# Shaping a minibinder for Cmr5

The target is the CRISPR type III-B/RAMP module-associated protein Cmr5, from an unclassified Porphyromonas.

Target sequence: MSKEKQAELISLAIEAIQAVGIAGGDGRVQKVHEGYINALGPAIIQSGLLPTLIFYNKGGDQEESNAEGDLSLWLKALLYMHQPEGRNKIRQKKGHECIAELLDRRSGTLKDLSQEGPIKRLRGEVLQYVVALKLALRTFEIDDPKKKGGKV

Starting binder sequence: SEHQKRILRLLFNFVKFTSKPIEESIARGQTEEDLEKNQKLVRLQGLVVQEYAGILEALAKDPNMDPKEYDDFLKTYKEDVAFVEEMEKILN

In silico complex, binder last:
Amino acid sequence: MSKEKQAELISLAIEAIQAVGIAGGDGRVQKVHEGYINALGPAIIQSGLLPTLIFYNKGGDQEESNAEGDLSLWLKALLYMHQPEGRNKIRQKKGHECIAELLDRRSGTLKDLSQEGPIKRLRGEVLQYVVALKLALRTFEIDDPKKKGGKV
Amino acid sequence: SEHQKRILRLLFNFVKFTSKPIEESIARGQTEEDLEKNQKLVRLQGLVVQEYAGILEALAKDPNMDPKEYDDFLKTYKEDVAFVEEMEKILN
């Protein structure tokens, strides 16, 4: 991947983190999100793409997700990065809708039905988004709920 | 393994959770937008069921797997396959 392509992905990831509400209105990110994004890549590798996406859907289909700390915000961030369609309404999507749209192959080049091709390609793309999101998250201030030194 | 069984239960619950809204949507008369959303969701359920089958194949080879527990998982799998197949007929 070229340096320009990587920079574009990181810039898009910064937008995604803001758009989906992982970063609050004050530009701060809850500490739990470091754990969530750091675990996402290894979980995909160890448990597979689809089980991981479904695990990250915890709480994602509730009527009113109240949580800047919700795991499912990362599903929205992945979809935001994956396609421009619906970015302006990303917060309104249910978690299962995000998964379904990530896996929607209607507009893709899936005519070559290799047994691993389409899923392996998506897995690779998602892992690239995860790396960009990890790097982008470092540009935000992390709000530590312990608050041991957070007020000073 | 206990990790694989947790994954199976997660996948089963996802299919169960997403099936009820599909059935209710059909029963109340789908709009064109509802139909498209339901078609995408059933395709996703199909992929989840394929993942489920792969894990069951691995568990079938596990010498420590309880046969009764395996049979319960297999029953759930067969029910989910039947649901996806029926929905594919109805929605297409």

All structures and mutation effects described here come from computation, and none has been measured in an experiment.

## Helix 2 and the target's helical face

What does Lys40Ile/Val48Trp do to the binder? On its second helix, Lys40 forms a salt bridge with target Asp104, and Val48 rests against target Leu50 and Ile54.

Result: The mutant is computed to be strongly unfavorable, so the starting design remains the parent. No reliable binding arrangement emerges. Isoleucine cannot form the salt bridge and tryptophan may be too bulky for the valine's place, so either could be responsible.

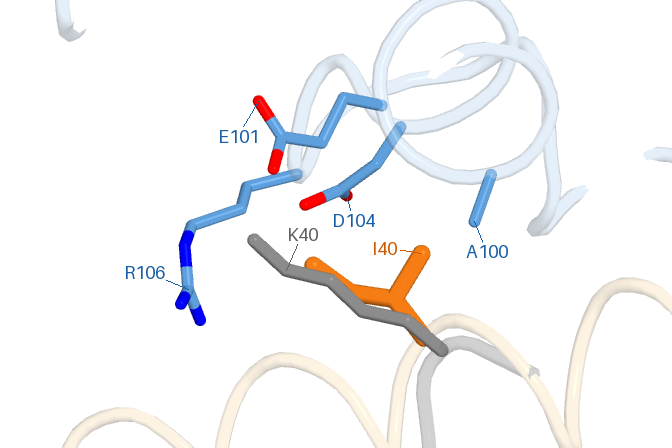
Lys40Ile near target Ala100, Asp104 and Arg106, with the old side chain in gray, the new one in orange and target residues in blue. Each close-up shows one of several predicted models, with close polar atoms joined by dashes; the discussion ignores those that don't recur across predictions.

How does Arg43Phe/Gln45Leu compare? Binder Arg43 pairs with target Asp104 but also sits near the target's positive Arg106. Binder Gln45 has no lasting contact with the target.

Result: This pair is computed to be favorable, and the mutant becomes the parent. Phe43 meets target Leu110, Leu45 stays out of contact, and binder Phe17 loses touch with target Asp61. A nonpolar contact in place of mixed charge interactions may help, though Leu45 could also contribute.

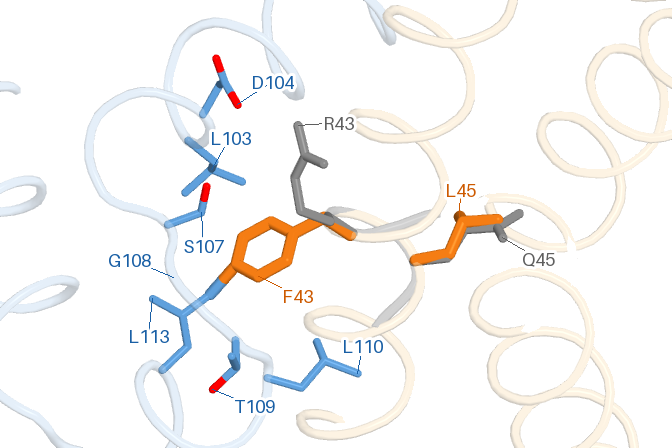
Arg43Phe/Gln45Leu with target Leu103, Asp104, Leu110 and Leu113.

## Helix 1 beside target Pro51 and Ile54

What happens with Leu11Arg/Glu51Asp? Binder Leu11, on helix 1, lies against target Ile54, while binder Glu51, on helix 2, touches target Pro51.

Result: The change is computed to be highly unfavorable. Arg11 contacts target Pro51, which the shorter Asp51 now only grazes. Binder Lys37 gains a salt bridge to target Glu97, but that apparently cannot offset poorer packing on this nonpolar patch.

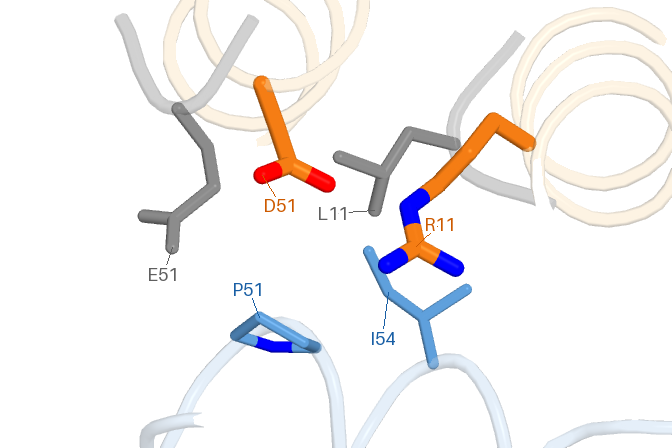
Leu11Arg/Glu51Asp beside target Pro51 and Ile54.

What is the effect of Phe14Tyr/Lys37Pro? Binder Phe14 nestles among target Ile54, His96 and Ile99, whereas binder Lys37 only brushes target Glu97.

Result: The computed effect is strongly unfavorable, and the binder's placement becomes uncertain. Tyrosine may bring a hydroxyl into mostly nonpolar surroundings, and proline, lacking a backbone NH, may disrupt helix 2.

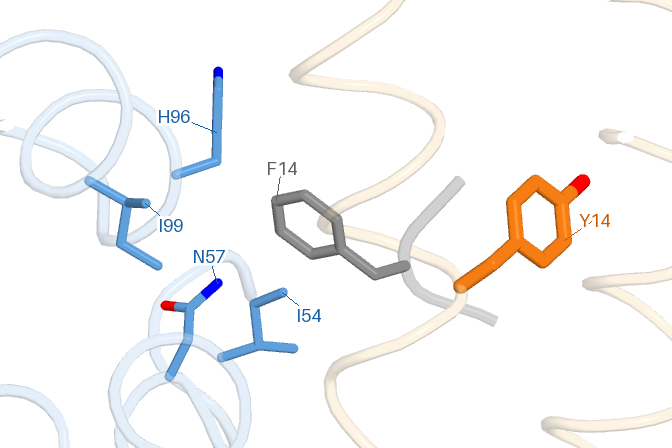
Phe14Tyr among target Ile54, Asn57, His96 and Ile99.

## The middle of helix 2

How does Phe43Leu/Leu47Val fare? In the parent, Phe43 contacts target Leu110 and Leu47 contacts target Leu103.

Result: It is computed to be very unfavorable, with no dependable model of the complex. Both sites stay hydrophobic, so shape may matter. Valine in particular has less reach than leucine and is less comfortable in a helix.

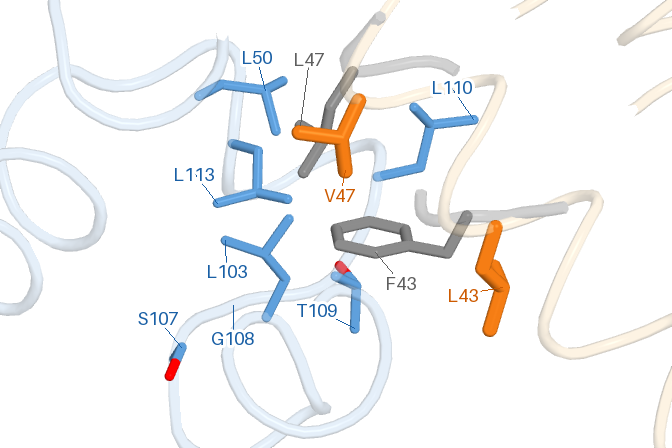
Phe43Leu/Leu47Val with target Leu50, Leu103, Leu110 and Leu113.

What about two tryptophans, Leu44Trp/Gln50Trp? Binder Leu44 sits against target Ile99 and Ala100, and binder Gln50 has no regular partner on the target.

Result: This mutant is computed to be strongly unfavorable and cannot be placed with confidence. Crowding at position 44 is a plausible cause, since the leucine already lies directly against a target helix.

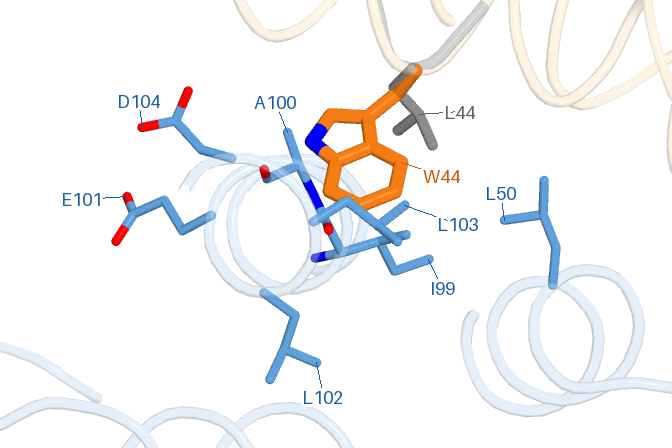
Leu44Trp laid onto the parent's pose, near target Ile99, Ala100 and Leu103.

What follows from Leu44Ala/Leu47Gln? Between them, these binder leucines cover target Ile99, Ala100 and Leu103.

Result: The pair is computed to be unfavorable. Ala44 reaches only target Ala100, while Gln47 touches target Leu103 and Ile119. Binder Phe43 gains target Leu103, but binder Leu11 and Val48 lose target Ile54 and Leu50, respectively. Thinner hydrophobic coverage probably accounts for the decline.

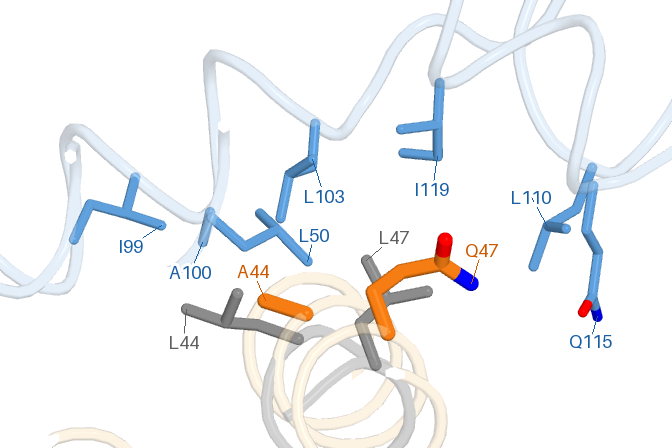
Leu44Ala/Leu47Gln with target Ile99, Ala100, Leu103 and Ile119.

## The rim and the surface around target His96 and Asp104

What does Pro21Lys/Asp71Asn change? Neither binder Pro21, on helix 1, nor binder Asp71, on helix 3, consistently touches the target.

Result: The mutations are computed to be favorable, and both join the parent. The new side chains also stay out of contact, but binder Phe17 now meets target Asp61 and His96, and binder Phe43 shifts from target Leu110 to Leu103. Removing proline may let helix 1 settle differently, although its effect cannot be separated from that of Asn71.

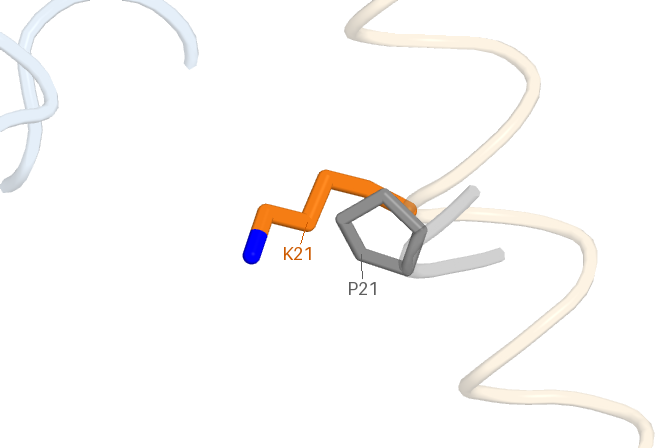
Pro21Lys, with no target residue close enough to be drawn.

How does the binder respond to Phe14Tyr/Lys40Glu? Its Phe14 spans target Ile54, His96 and Ile99, and its Lys40 pairs with target Asp104.

Result: The outcome is computed to be strongly unfavorable, and the binder shifts on the target. Tyr14 keeps only target Ile54, Glu40 lies against target Arg105, and binder Phe17 loses target His96. New contacts from binder Ile7 to target Ser47 and from binder Leu47 to target Leu113 seem a poor exchange for the salt bridge and aromatic packing.

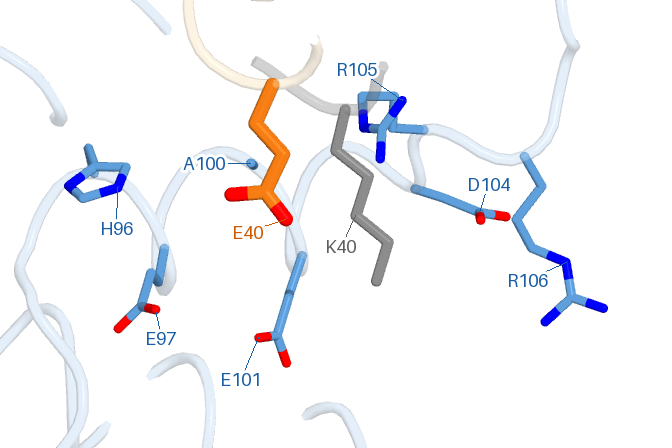
Lys40Glu near target Ala100, Asp104, Arg105 and Arg106.

Where does Phe14Asn/Leu47Val lead? Binder Phe14 contacts target Ile54, His96 and Ile99, and binder Leu47 reaches target Leu103 and Ile119.

Result: Computed to be highly unfavorable, this mutant has no well-defined position on the target. Both mutations remove nonpolar surface, which probably weakens the packing of both helices at once.

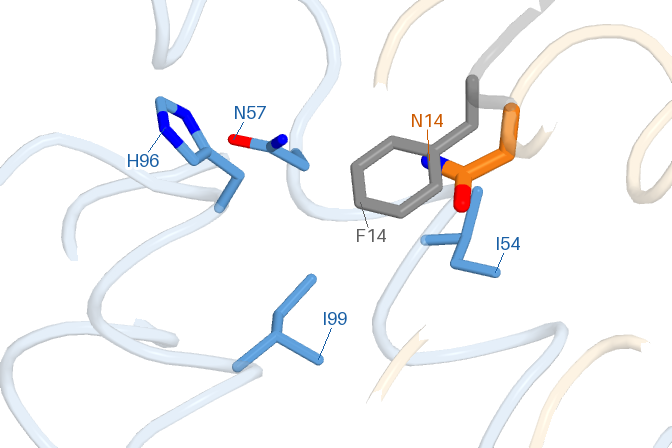
Phe14Asn with target Ile54, Asn57, His96 and Ile99.

What comes of Phe12Met/Phe43Arg? Binder Phe12 has no stable target contact, while binder Phe43 lies among target Leu103, Arg105 and Leu113.

Result: The pair is computed to be roughly neutral, and the parent is kept. Met12 stays out of contact, while Arg43 recovers its salt bridge to target Asp104 and touches target Leu110. Position 43 may be able to use either its charged or its nonpolar neighbors.

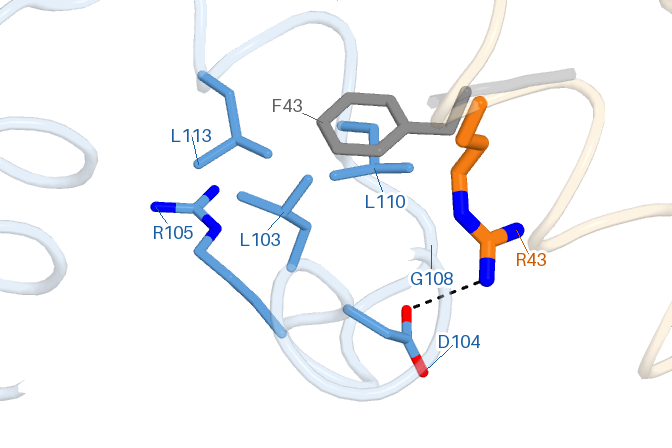
Phe43Arg beside target Leu103, Asp104, Arg105 and Leu110.

## Along helix 1

What do two lysines do in Phe14Lys/Phe17Lys? Both binder rings touch target His96, with Phe14 also covering target Ile54 and Ile99, and Phe17 reaching target Asp61.

Result: They are computed to be very unfavorable, leaving no trustworthy arrangement of the complex. A likely cost is the charge at position 14, which would have to shed water to sit between two target isoleucines.

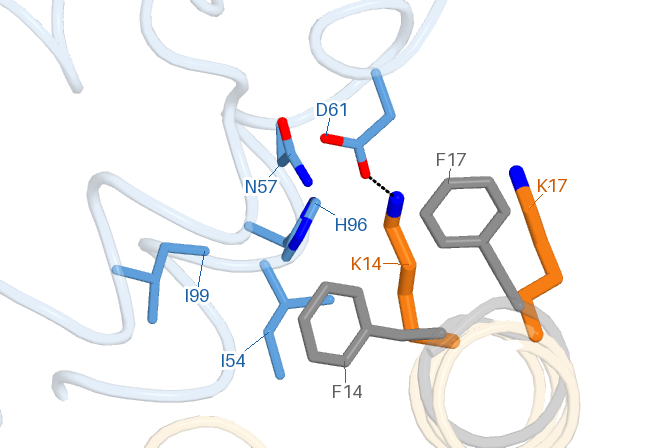
Phe14Lys/Phe17Lys with target Ile54, Asp61, His96 and Ile99.

How does Ile7Thr/Phe12Met turn out? Binder Ile7 leans on target Pro51, and binder Phe12 has no persistent target partner.

Result: This mutant is computed to be favorable and takes over as the parent. Thr7 keeps the contact with target Pro51, Met12 makes none, and binder Phe43 eases away from target Leu103. The contacts do not explain the gain.

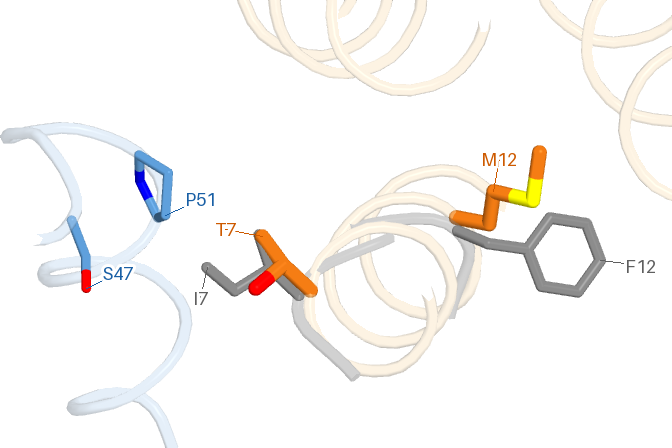
Ile7Thr/Phe12Met with target Ser47 and Pro51.

## Both helices and the target's His96 to Asp104 stretch

What happens with Phe43Ser/Leu47His? Binder Phe43 now only skims target Leu103, while binder Leu47 sits firmly against it.

Result: The computed effect is strongly unfavorable. Ser43 makes only glancing contacts. His47 touches target Leu103, Leu113, Ser114 and Ile119 and hydrogen-bonds to the Leu113 backbone, while binder Val48 loses target Leu50. Despite its added contacts, a polar ring may suit this surface less well than leucine.

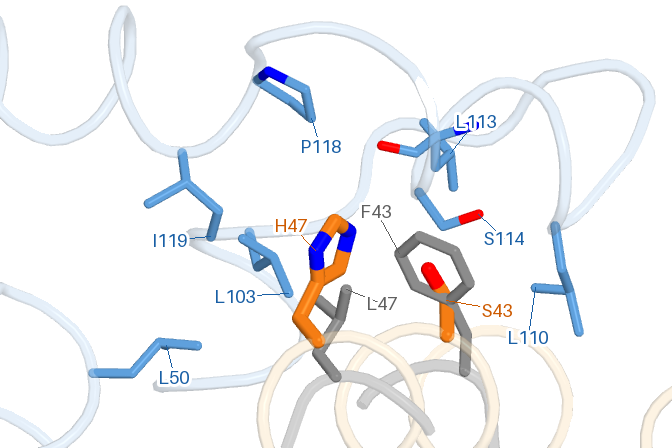
Phe43Ser/Leu47His with target Leu103, Leu113, Ser114 and Ile119.

What about two glutamates, Lys40Glu/Phe43Glu? Binder Lys40 holds the salt bridge to target Asp104, and binder Phe43 lightly touches target Leu103.

Result: The pair is computed to be highly unfavorable. Glu40 rests on target Ala100, close to the negative Asp104, and Glu43 just reaches target Leu110. Binder Phe17 and Leu47 lose target His96 and Leu103, respectively. Replacing attraction with repulsion probably loosens the wider interface.

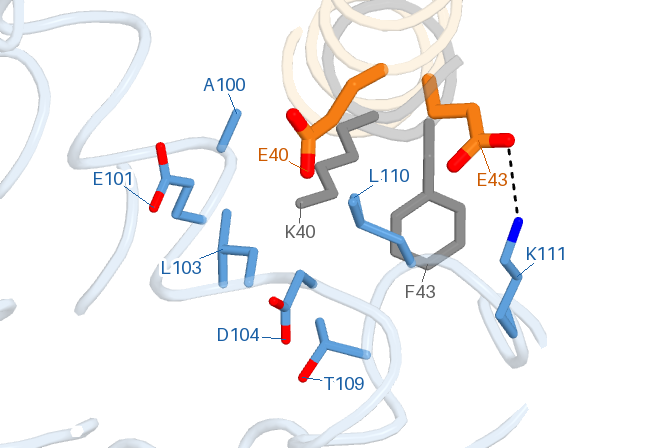
Lys40Glu/Phe43Glu near target Ala100, Leu103, Asp104 and Leu110.

How does Thr18Leu/Val48Ile compare? Binder Thr18 grazes target His96, and binder Val48 contacts target Leu50 and Ile54.

Result: The change is computed to be about neutral and is not carried forward. Leu18 and binder Lys21 both meet target His96, Ile48 keeps the valine's partners, and binder Phe43 regains target Leu103. There appears to be room for modestly larger side chains, without a net benefit.

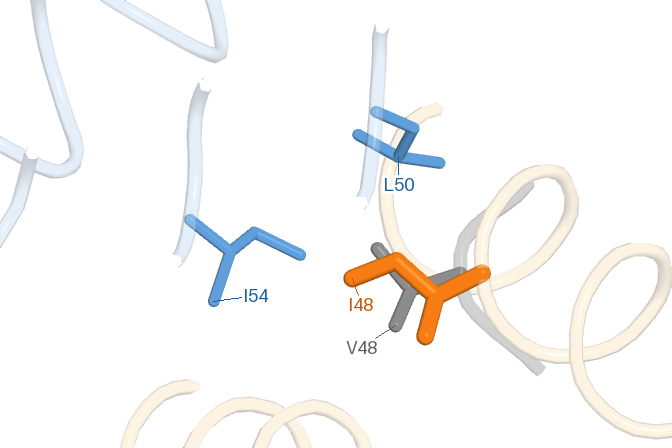
Val48Ile against target Leu50 and Ile54.

What is the effect of Thr18Tyr/Lys40Phe? Binder Thr18 is in faint contact with target His96, while binder Lys40 pairs with target Asp104.

Result: It is computed to be strongly unfavorable. Tyr18 hydrogen-bonds to target Asp61 and His96, and Phe40 touches target Asp104 without pairing with its charge. Binder Phe14 loses target His96 and Ile99, and binder Phe17 loses target Asp61. The missing salt bridge and disturbed packing likely outweigh the new hydrogen bonds.

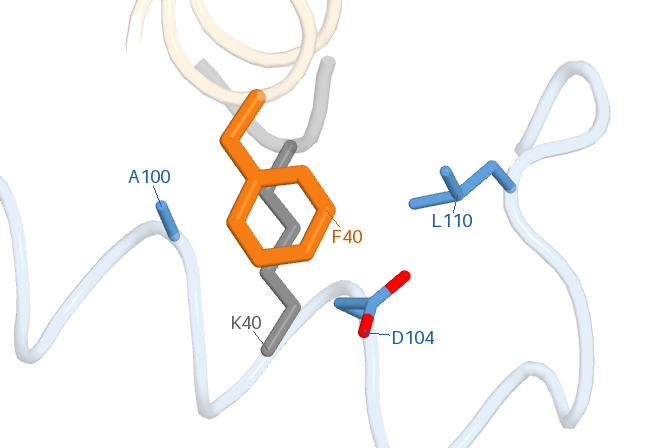
Lys40Phe with target Ala100, Asp104 and Leu110.

What does Phe17Lys/Phe43Arg do? Binder Phe17 lies against target Asp61 and His96, and binder Phe43 only brushes target Leu103.

Result: The mutant is computed to be essentially neutral, so the parent stays. Lys17 has no lasting target contact, but binder Lys21 reaches target His96. Arg43 pairs with target Asp104 while lying against the like-charged Arg106. These gains and losses may roughly cancel.

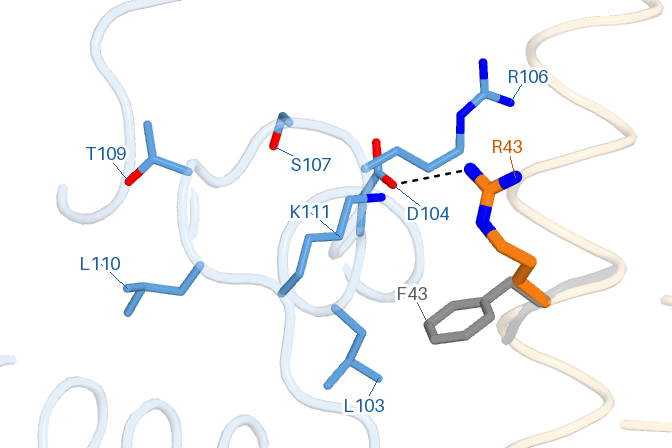
Phe43Arg near target Leu103, Asp104, Arg106 and Leu110.

## The whole interface

The best design carries Ile7Thr/Phe12Met/Pro21Lys/Arg43Phe/Gln45Leu/Asp71Asn. It is computed to be far more favorable than the start, and its interface is predicted with confidence.

Final binder sequence: SEHQKRTLRLLMNFVKFTSKKIEESIARGQTEEDLEKNQKLVFLLGLVVQEYAGILEALAKDPNMDPKEYNDFLKTYKEDVAFVEEMEKILN

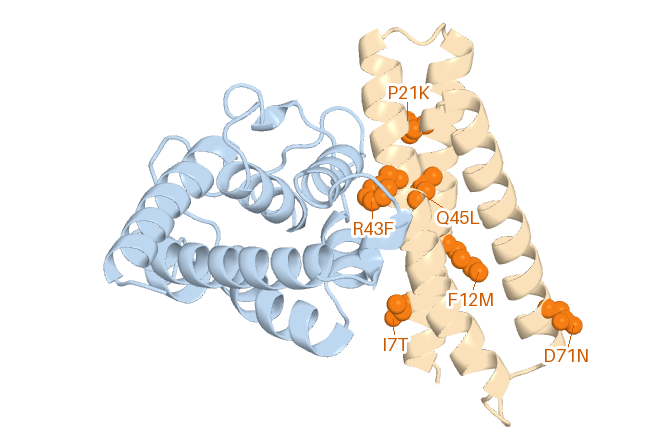
The final complex, with the target in pale blue, the binder in pale orange and side chains that differ from the start as orange spheres.

The predictions favor a binder that lays a close-fitting hydrophobic face across the target. On helix 1, Phe14 spans target Ile54, His96 and Ile99, while Leu10 and Leu11 together cover target Pro51, Ile54 and Phe55. On helix 2, Leu41, Leu44, Leu47 and Val48 cover target Leu50, Ile54, His96, Ile99, Ala100 and Leu103. Beside this face, binder Lys40 pairs with target Asp104. Every mutant that replaces Phe14 or Lys40 is computed to be strongly unfavorable, and none that replaces Leu44 or Leu47 matches its parent. Because the mutations come in pairs, these preferences are inferred from recurring patterns.

The binder's edges appear more forgiving. In the combinations tried, position 43 accepts phenylalanine or arginine, 17 accepts phenylalanine or lysine, 7 accepts isoleucine or threonine, and 18 accepts threonine or leucine. Each favorable step includes a mutation with no steady contact to the target, so such sites are worth exploring.

The predictions argue against polar or charged groups at binder positions 11 and 14, shorter or more polar side chains at 44 and 47, tryptophan at 44 or 48, and proline at 37. They favor keeping phenylalanine at 14, leucine at 44 and 47, valine or isoleucine at 48, and a positive lysine at 40 facing target Asp104.